Antibody Fv designs against a YqcC-like domain-containing protein

The starting design is an antibody Fv that meets its target, a YqcC-like domain-containing protein from Gammaproteobacteria, through loops of both the heavy chain (HC) and light chain (LC). All structures and binding changes here come from computation, not lab measurement.

Target: MSTKHQQLPLLLNALTTALRASNLWQIEQPSTSALASRQPFCIDTLSFAQWLQFIFIEKMQEMLKKNLALPTQISLCPMAEEAFKEKGNTAAELINVIADIDELLSGKREQHLYVR

Starting design: VH: QVQLVQSGAEVKKPGASVKVSCKASGYTSTFSYISWVRQAPGQGIEWMGWIRLHSGNTNYAQKVQGRVTMTTDRSTSTAYMDLRSLRSDDTAVYYCARPGSPYEDGPFFGFGMGVWGQGTTVTVSS VL: DVVMTQSPLSLPVTLGQPASISCRSSQSLLIFPDDTGLNWFQQRPGQSPRRLIYKASDRDSGVPDRFSGSGSGTDFTLKISRVEAEDVGFYYCMQTAERPYTFGGGTKVEIK

Modelled complex:
């Protein structure tokens, strides 16, 4: 089990916590057709917060459960900074957790806002 | 409608440098990457690296690491690829490529090379 | 590096007939569930490459529907349902699942 496989569950939990703390975690699941979008980030049917909750976290947890090779090329932070720009400092922890995930998986951190 | 226009052909001697430009038009994206590839005469296509336009972050193929610098100028919507210490086996057509839409690549840097420049022939000979 | 193997290297075709090009990778190209880092490009004589297919099966904008991509894991196929004269040229697969990104050796399509 790699360092990424050991640390990613902790970061996914932190992401869940940050989404809840930012009031971006929702109880009701989007429609099956919305979740089946082929567009990047499901941009035509989901908000970025919904994509994180219902697509990204779910599929990353599936990969961990199946002990699959994790992506080594990921860049979520630019989308996060655009999507959460109107939340100001209340999104700071959320953006930092997302940047932590990018850095863990790809070795790169493309963060301009709220750098720790 | 995104178009990429590259600088003109170059003839260089071994040991020199070349800087190829790639100017975008019809473009409104904060998440785009510019990829650079090359194709030696009569051969296949080789990936050289990419640069993210907004951050300036780069990733270079190991074969050219240390000899290549990719940069951008956001004010002119132009990307540059500078290849130093040229050898005869650097003779190739150099292409830039990018996504045709802002989010085409999605979250995983496996980015779309949906729009290509016309190519820049670089000839390295003594 | 991920090795991309195309076959055939040369594909003489008859106008109006189907054509099929195979691409195999040395490892799985699955990046994320339902997201496969496999692309197909066409290079007509004297032109720059043009993307036909991304994510193994998604047709790029403006690409005729006679082009289709299929496959998963390590085995992928580009099909042309009815070959036209303008389809002459080279075809390349390319993987984007792992750096460095690598291309197949190409398949030359020509009218016999």

Numbering is sequential along each chain, and residues without HC or LC belong to the target. CDR-H3 lies centrally, with HC Tyr103 against Ile43 and Met79, and HC Pro107, Phe108 and Phe109 along the loop from Pro71 to Ser75. CDR-H2 makes polar contacts with Glu110, while LC Phe32 covers the helical patch of Phe56, Lys59, Met60 and Met63. Each trial is compared with the working design, the best so far.

In trial 1, the variant with HC Asn57 to Thr and HC Pro107 to Val is predicted to bind far less well than the starting design. HC Asn57 hydrogen-bonds to Glu110, and HC Pro107 rests on Phe41 and Trp51 while its backbone bonds to Ser75. The variant cannot be placed reliably, and either substitution could be responsible.

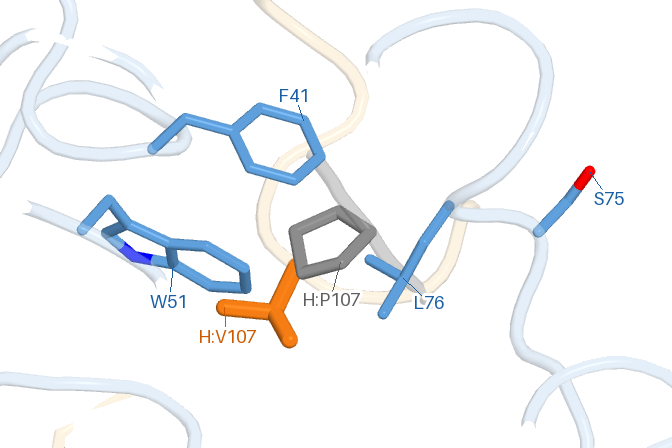
HC Pro107 to Val near Phe41, Trp51 and Ser75, with the old side chain gray, the new one orange and target residues blue. In every panel, a dashed line is a polar contact in that particular model; only those that persist from model to model count as bonds in the text.

Introduced in trial 2, LC Ile31 to Thr is a large setback for predicted binding. The isoleucine only grazes Met63 and Pro71, yet with the smaller, polar threonine no dependable complex emerges. Such light contacts do not explain the loss.

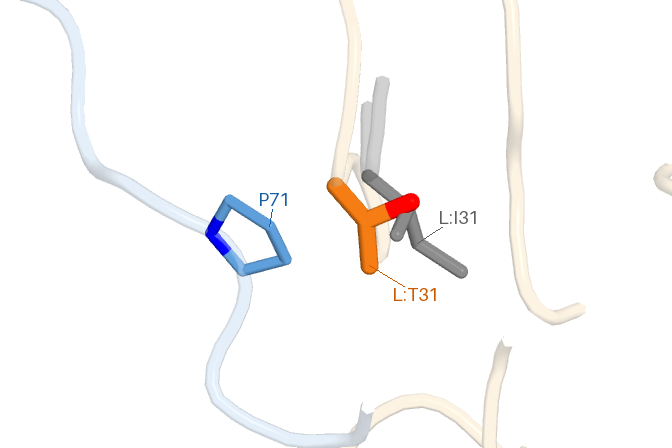
LC Ile31 to Thr beside Pro71.

In trial 3, HC Gly106 to Met with HC Phe109 to Leu probably impairs recognition severely. The glycine sits at the edge of Pro40 and Phe41, and the phenylalanine lies along Gln73, Ile74 and Ser75. The variant's placement is uncertain, and the two effects cannot be separated.

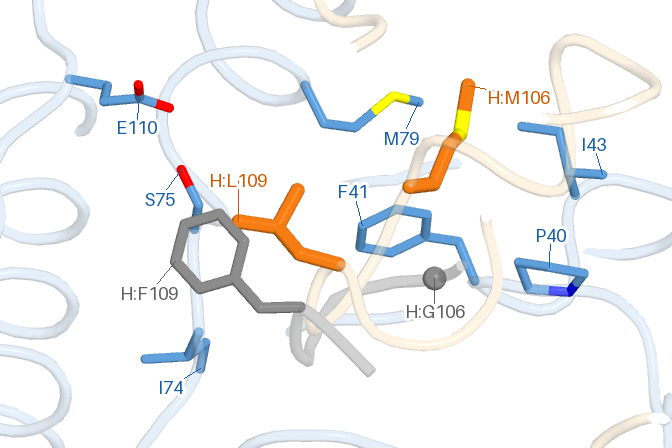
HC Gly106 to Met and HC Phe109 to Leu near Pro40, Phe41, Ile74 and Ser75.

For trial 4, HC Phe109 to Pro with LC Ala97 to Gly, the computed change in binding is an increase. HC Pro109 keeps only the Gln73 contact, and LC Gly97 brushes Thr72. Elsewhere, HC His54 meets His112 and LC Ile31 meets Pro71, while HC Ser55 and Asn57 lose hydrogen bonds to Glu110. Proline may stiffen CDR-H3 favorably, but neither substitution is isolated. Both enter the working design.

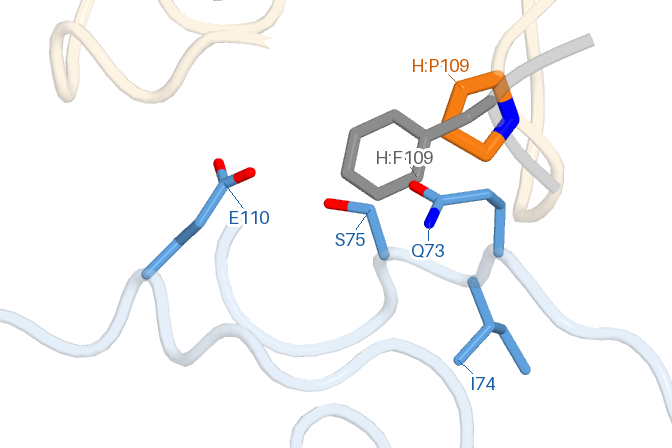
HC Phe109 to Pro beside Gln73, Ile74 and Ser75.

With HC Pro107 to Tyr in trial 5, predicted affinity falls sharply. No trustworthy pose replaces the proline's fit against Phe41, Trp51 and Ser75. Together with the valine variant, this suggests that its compact ring and restricted backbone suit the spot.

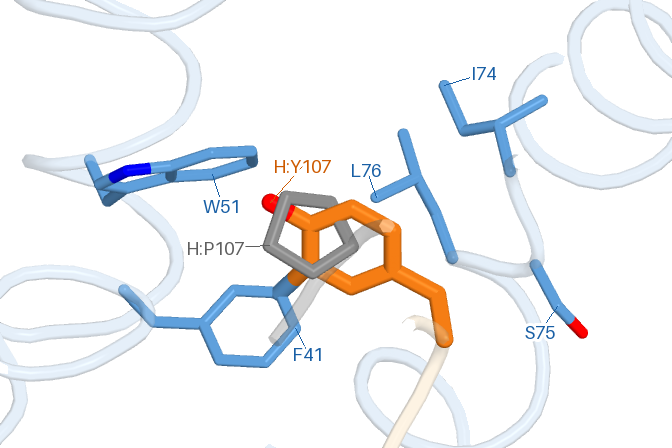
HC Pro107 to Tyr near Phe41, Trp51 and Ser75.

In trial 6, the HC His54 to Tyr variant outperforms the working design in predicted binding. Histidine rests on His112 alone, whereas tyrosine also reaches Pro78 and Glu110 and hydrogen-bonds to Glu81. A longer aromatic side chain with a polar tip seems to suit this mixed surface. The substitution is carried forward.

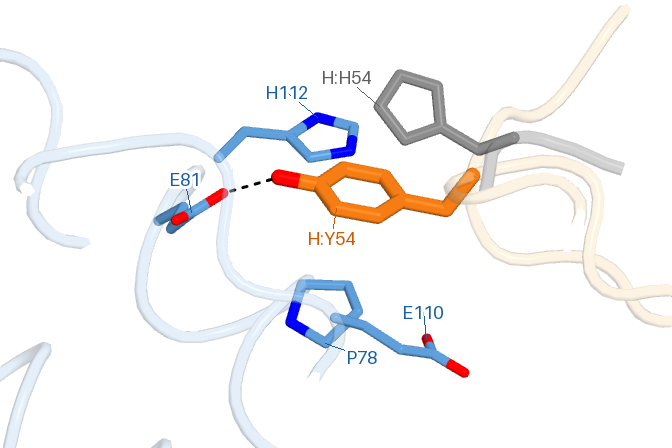
HC His54 to Tyr among Pro78, Glu81, Glu110 and His112.

In trial 7, HC Phe31 to Ile is a setback for modelled binding. The CDR-H1 phenylalanine spans Pro78 and Glu82, but isoleucine reaches only Pro78, and HC Arg52 and Tyr54 lose packing too. The broad ring may support its CDR-H2 neighbors as well as covering the helix.

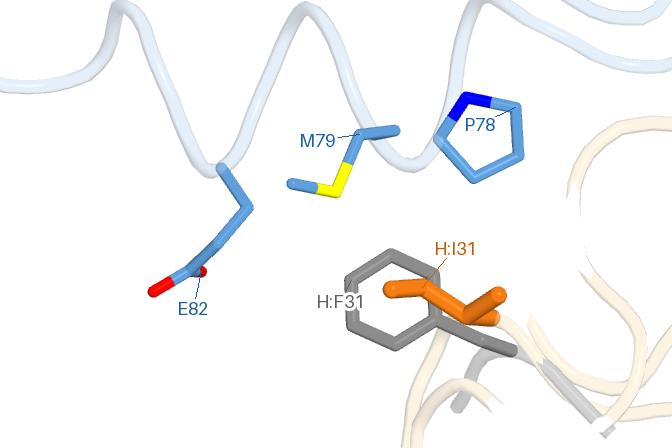
HC Phe31 to Ile facing Pro78, Met79 and Glu82.

Per the model, HC Asp105 to Thr in trial 8 probably leaves recognition intact. Neither side chain contacts the target steadily, which may be why removing the charge matters little. The working design keeps aspartate.

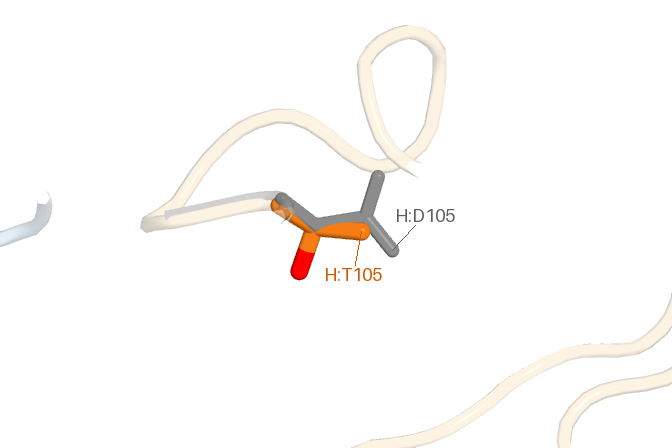
HC Asp105 to Thr, with no target residue close enough to draw.

For trial 9, HC Phe108 to His with LC Gly97 to Leu, the computed change in binding is a large decrease. The phenylalanine lies on nonpolar Pro71 and Ile74, while the more polar histidine only skims Gln73. LC Leu97 adds just faint contact with Thr72 and Gln73, and CDR-H2 loses packing. Lost hydrophobic contact is a plausible cause, though the leucine may contribute.

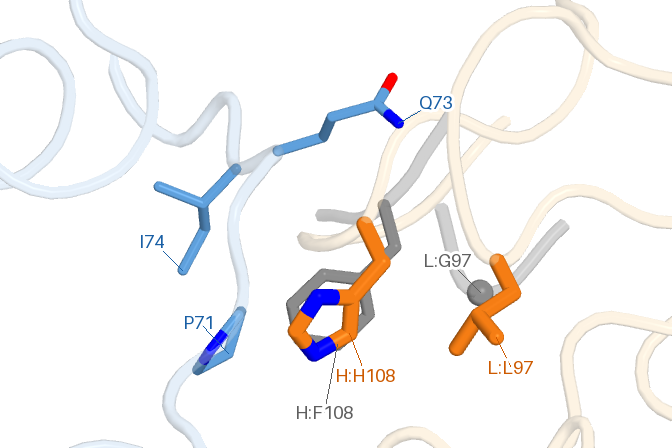
HC Phe108 to His and LC Gly97 to Leu near Pro71, Gln73 and Ile74.

With HC Pro102 to Lys in trial 10, expected affinity rises. The proline has no steady target contact, but lysine forms a salt bridge with Glu82. HC Tyr103 also gains a hydrogen bond to Glu82, and HC Phe31 packs against Met79. A long, positive side chain appears to complement this acidic part of the helix, and it joins the working design.

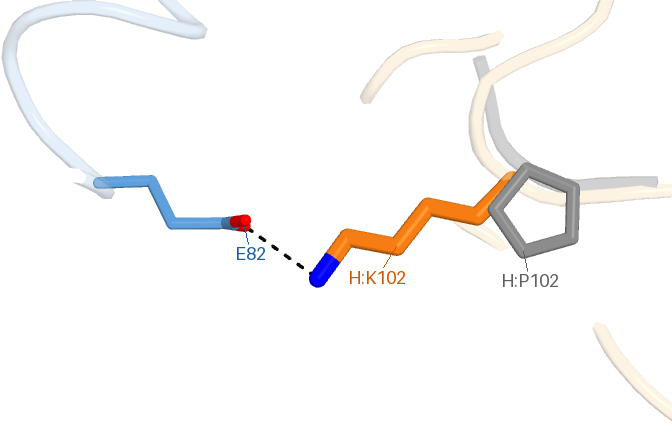
HC Pro102 to Lys beside Glu82.

In trial 11, the HC Pro109 to Tyr variant underperforms the working design by a wide margin in predicted binding. Tyrosine extends the proline's Gln73 contact to Ile74 and Ser75 and hydrogen-bonds to Glu110. These gains do not explain the result, which may instead reflect losing proline's constraint on the loop.

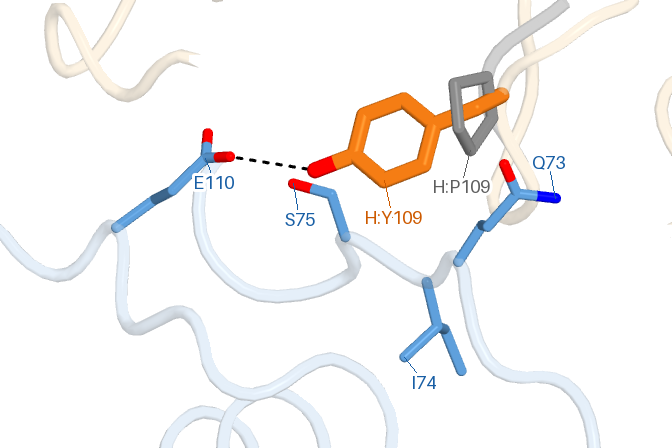
HC Pro109 to Tyr near Gln73, Ile74, Ser75 and Glu110.

In trial 12, HC Tyr103 to Phe is a large setback for predicted binding. Removing the hydroxyl removes the hydrogen bond to Glu82. The ring stays on Met79 but leaves Ile43, and HC Phe31 loses Met79, suggesting that the hydroxyl helps position the ring.

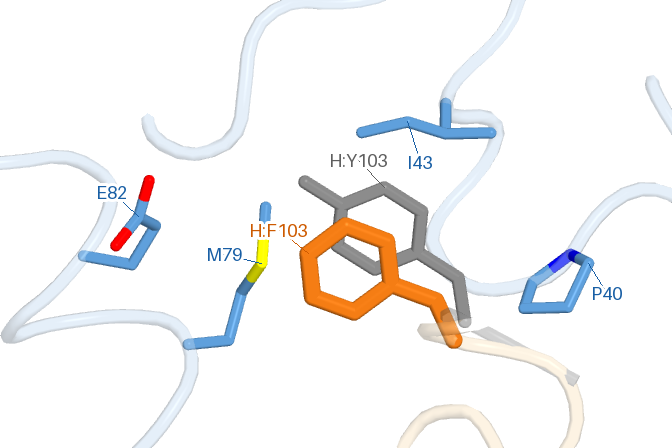
HC Tyr103 to Phe among Ile43, Met79 and Glu82.

In trial 13, HC Ser55 to Ile with LC Asp34 to Glu probably impairs recognition. In the working design, HC Ser55 again hydrogen-bonds to Glu110, which isoleucine cannot do, although it packs against Glu110 and His112. LC Glu34 preserves the Lys59 salt bridge and the backbone bond to Arg38. The lost hydrogen bond is the likelier cause, but it is not isolated.

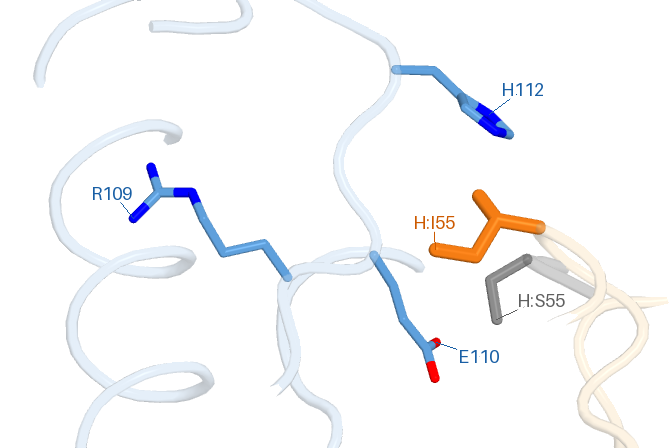
HC Ser55 to Ile near Glu110 and His112.

For HC Ser55 to Asp in trial 14, the computed change in binding is a steep decrease. Aspartate gives up the serine's hydrogen bond and packing with Glu110, and HC Tyr54 loses its backbone bond to His112. Like isoleucine, it offers Glu110 no side-chain donor, and it probably adds charge repulsion.

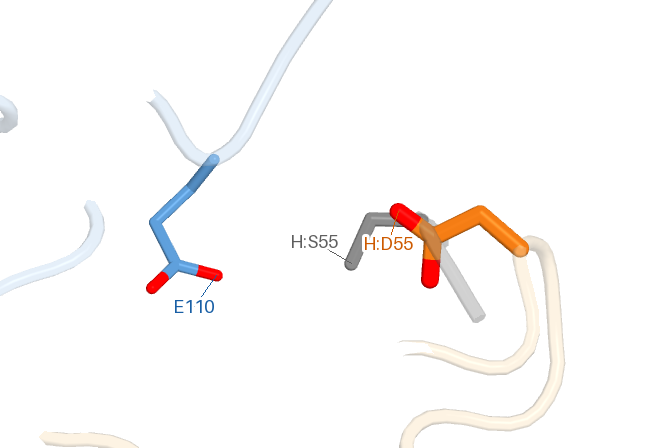
HC Ser55 to Asp beside Glu110.

With HC Tyr103 to His in trial 15, predicted affinity falls a long way. Histidine keeps Ile43 but loses Met79 and the hydrogen bond to Glu82. Although aromatic and polar, it seems too short to bridge them.

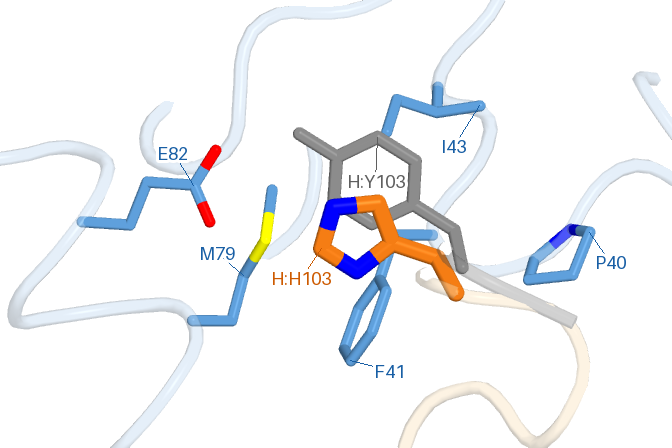
HC Tyr103 to His among Ile43, Met79 and Glu82.

In trial 16, the variant with HC Tyr33 to Leu and HC Gly106 to Phe underperforms the working design in modelled binding. HC Leu33 loses the tyrosine's slight contact with Ser75. HC Phe106 settles against Phe41, Phe48, Leu76 and Met79, far beyond the glycine's light touch. However, the HC Lys102 salt bridge disappears, as do hydrogen bonds from HC Arg52 to Ser75 and HC Tyr54 to His112. These losses may outweigh the new packing, though either substitution could cause them.

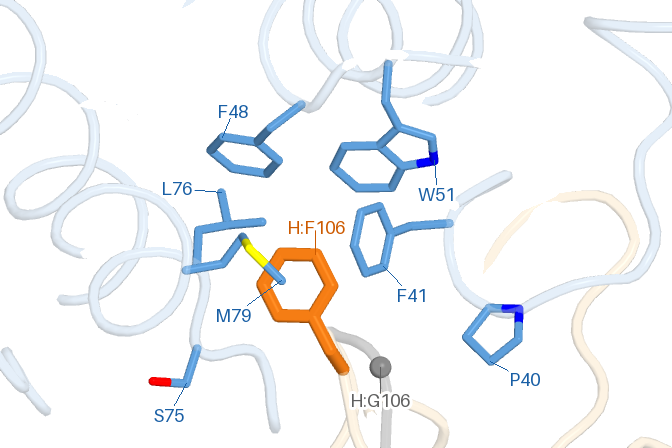
HC Gly106 to Phe among Phe41, Phe48, Leu76 and Met79.

In trial 17, HC Tyr103 to Ile is a major setback for expected binding. Isoleucine retains Ile43 but neither Met79 nor Glu82, and the neighboring HC Lys102 salt bridge is lost. Of the side chains tried here, only tyrosine engages all of these residues.

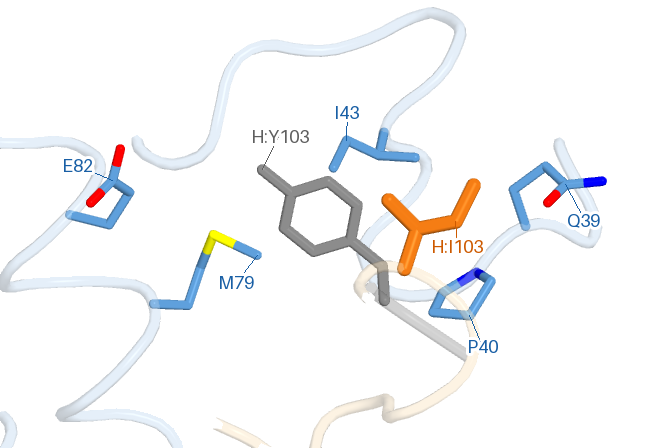
HC Tyr103 to Ile among Ile43, Met79 and Glu82.

The best design overall comes from trial 10 and carries HC His54 to Tyr, HC Pro102 to Lys, HC Phe109 to Pro and LC Ala97 to Gly. It has a confidently modelled interface and is predicted to bind far better than the start.

Final design: VH: QVQLVQSGAEVKKPGASVKVSCKASGYTSTFSYISWVRQAPGQGIEWMGWIRLYSGNTNYAQKVQGRVTMTTDRSTSTAYMDLRSLRSDDTAVYYCARPGSKYEDGPFPGFGMGVWGQGTTVTVSS VL: DVVMTQSPLSLPVTLGQPASISCRSSQSLLIFPDDTGLNWFQQRPGQSPRRLIYKASDRDSGVPDRFSGSGSGTDFTLKISRVEAEDVGFYYCMQTGERPYTFGGGTKVEIK

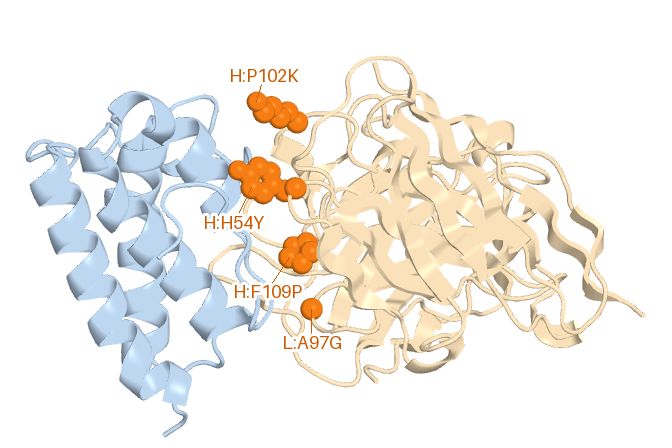
The final complex, with the target pale blue, the binder pale orange and side chains that differ from the start as orange spheres.

The predictions favor a binder that combines packing with hydrogen-bond donors and positive charge around the target's glutamates. That means tyrosine at HC 54 for Pro78, Glu81 and His112, serine at HC 55 for Glu110, lysine at HC 102 for Glu82, and tyrosine at HC 103 to span Ile43, Met79 and Glu82. They also favor phenylalanine at HC 31, proline at HC 107 and 109, isoleucine at LC 31 and, less certainly, phenylalanine at HC 108. LC Phe32 on its hydrophobic patch, and the salt bridges from HC Arg52 to Glu110, LC Asp34 to Lys59 and LC Asp58 to Arg38, persist but are not tested individually. The predictions disfavor negative charge at HC 55, any of the tested replacements for HC Tyr103, and tyrosine in place of either CDR-H3 proline at the interface, even where it adds contacts.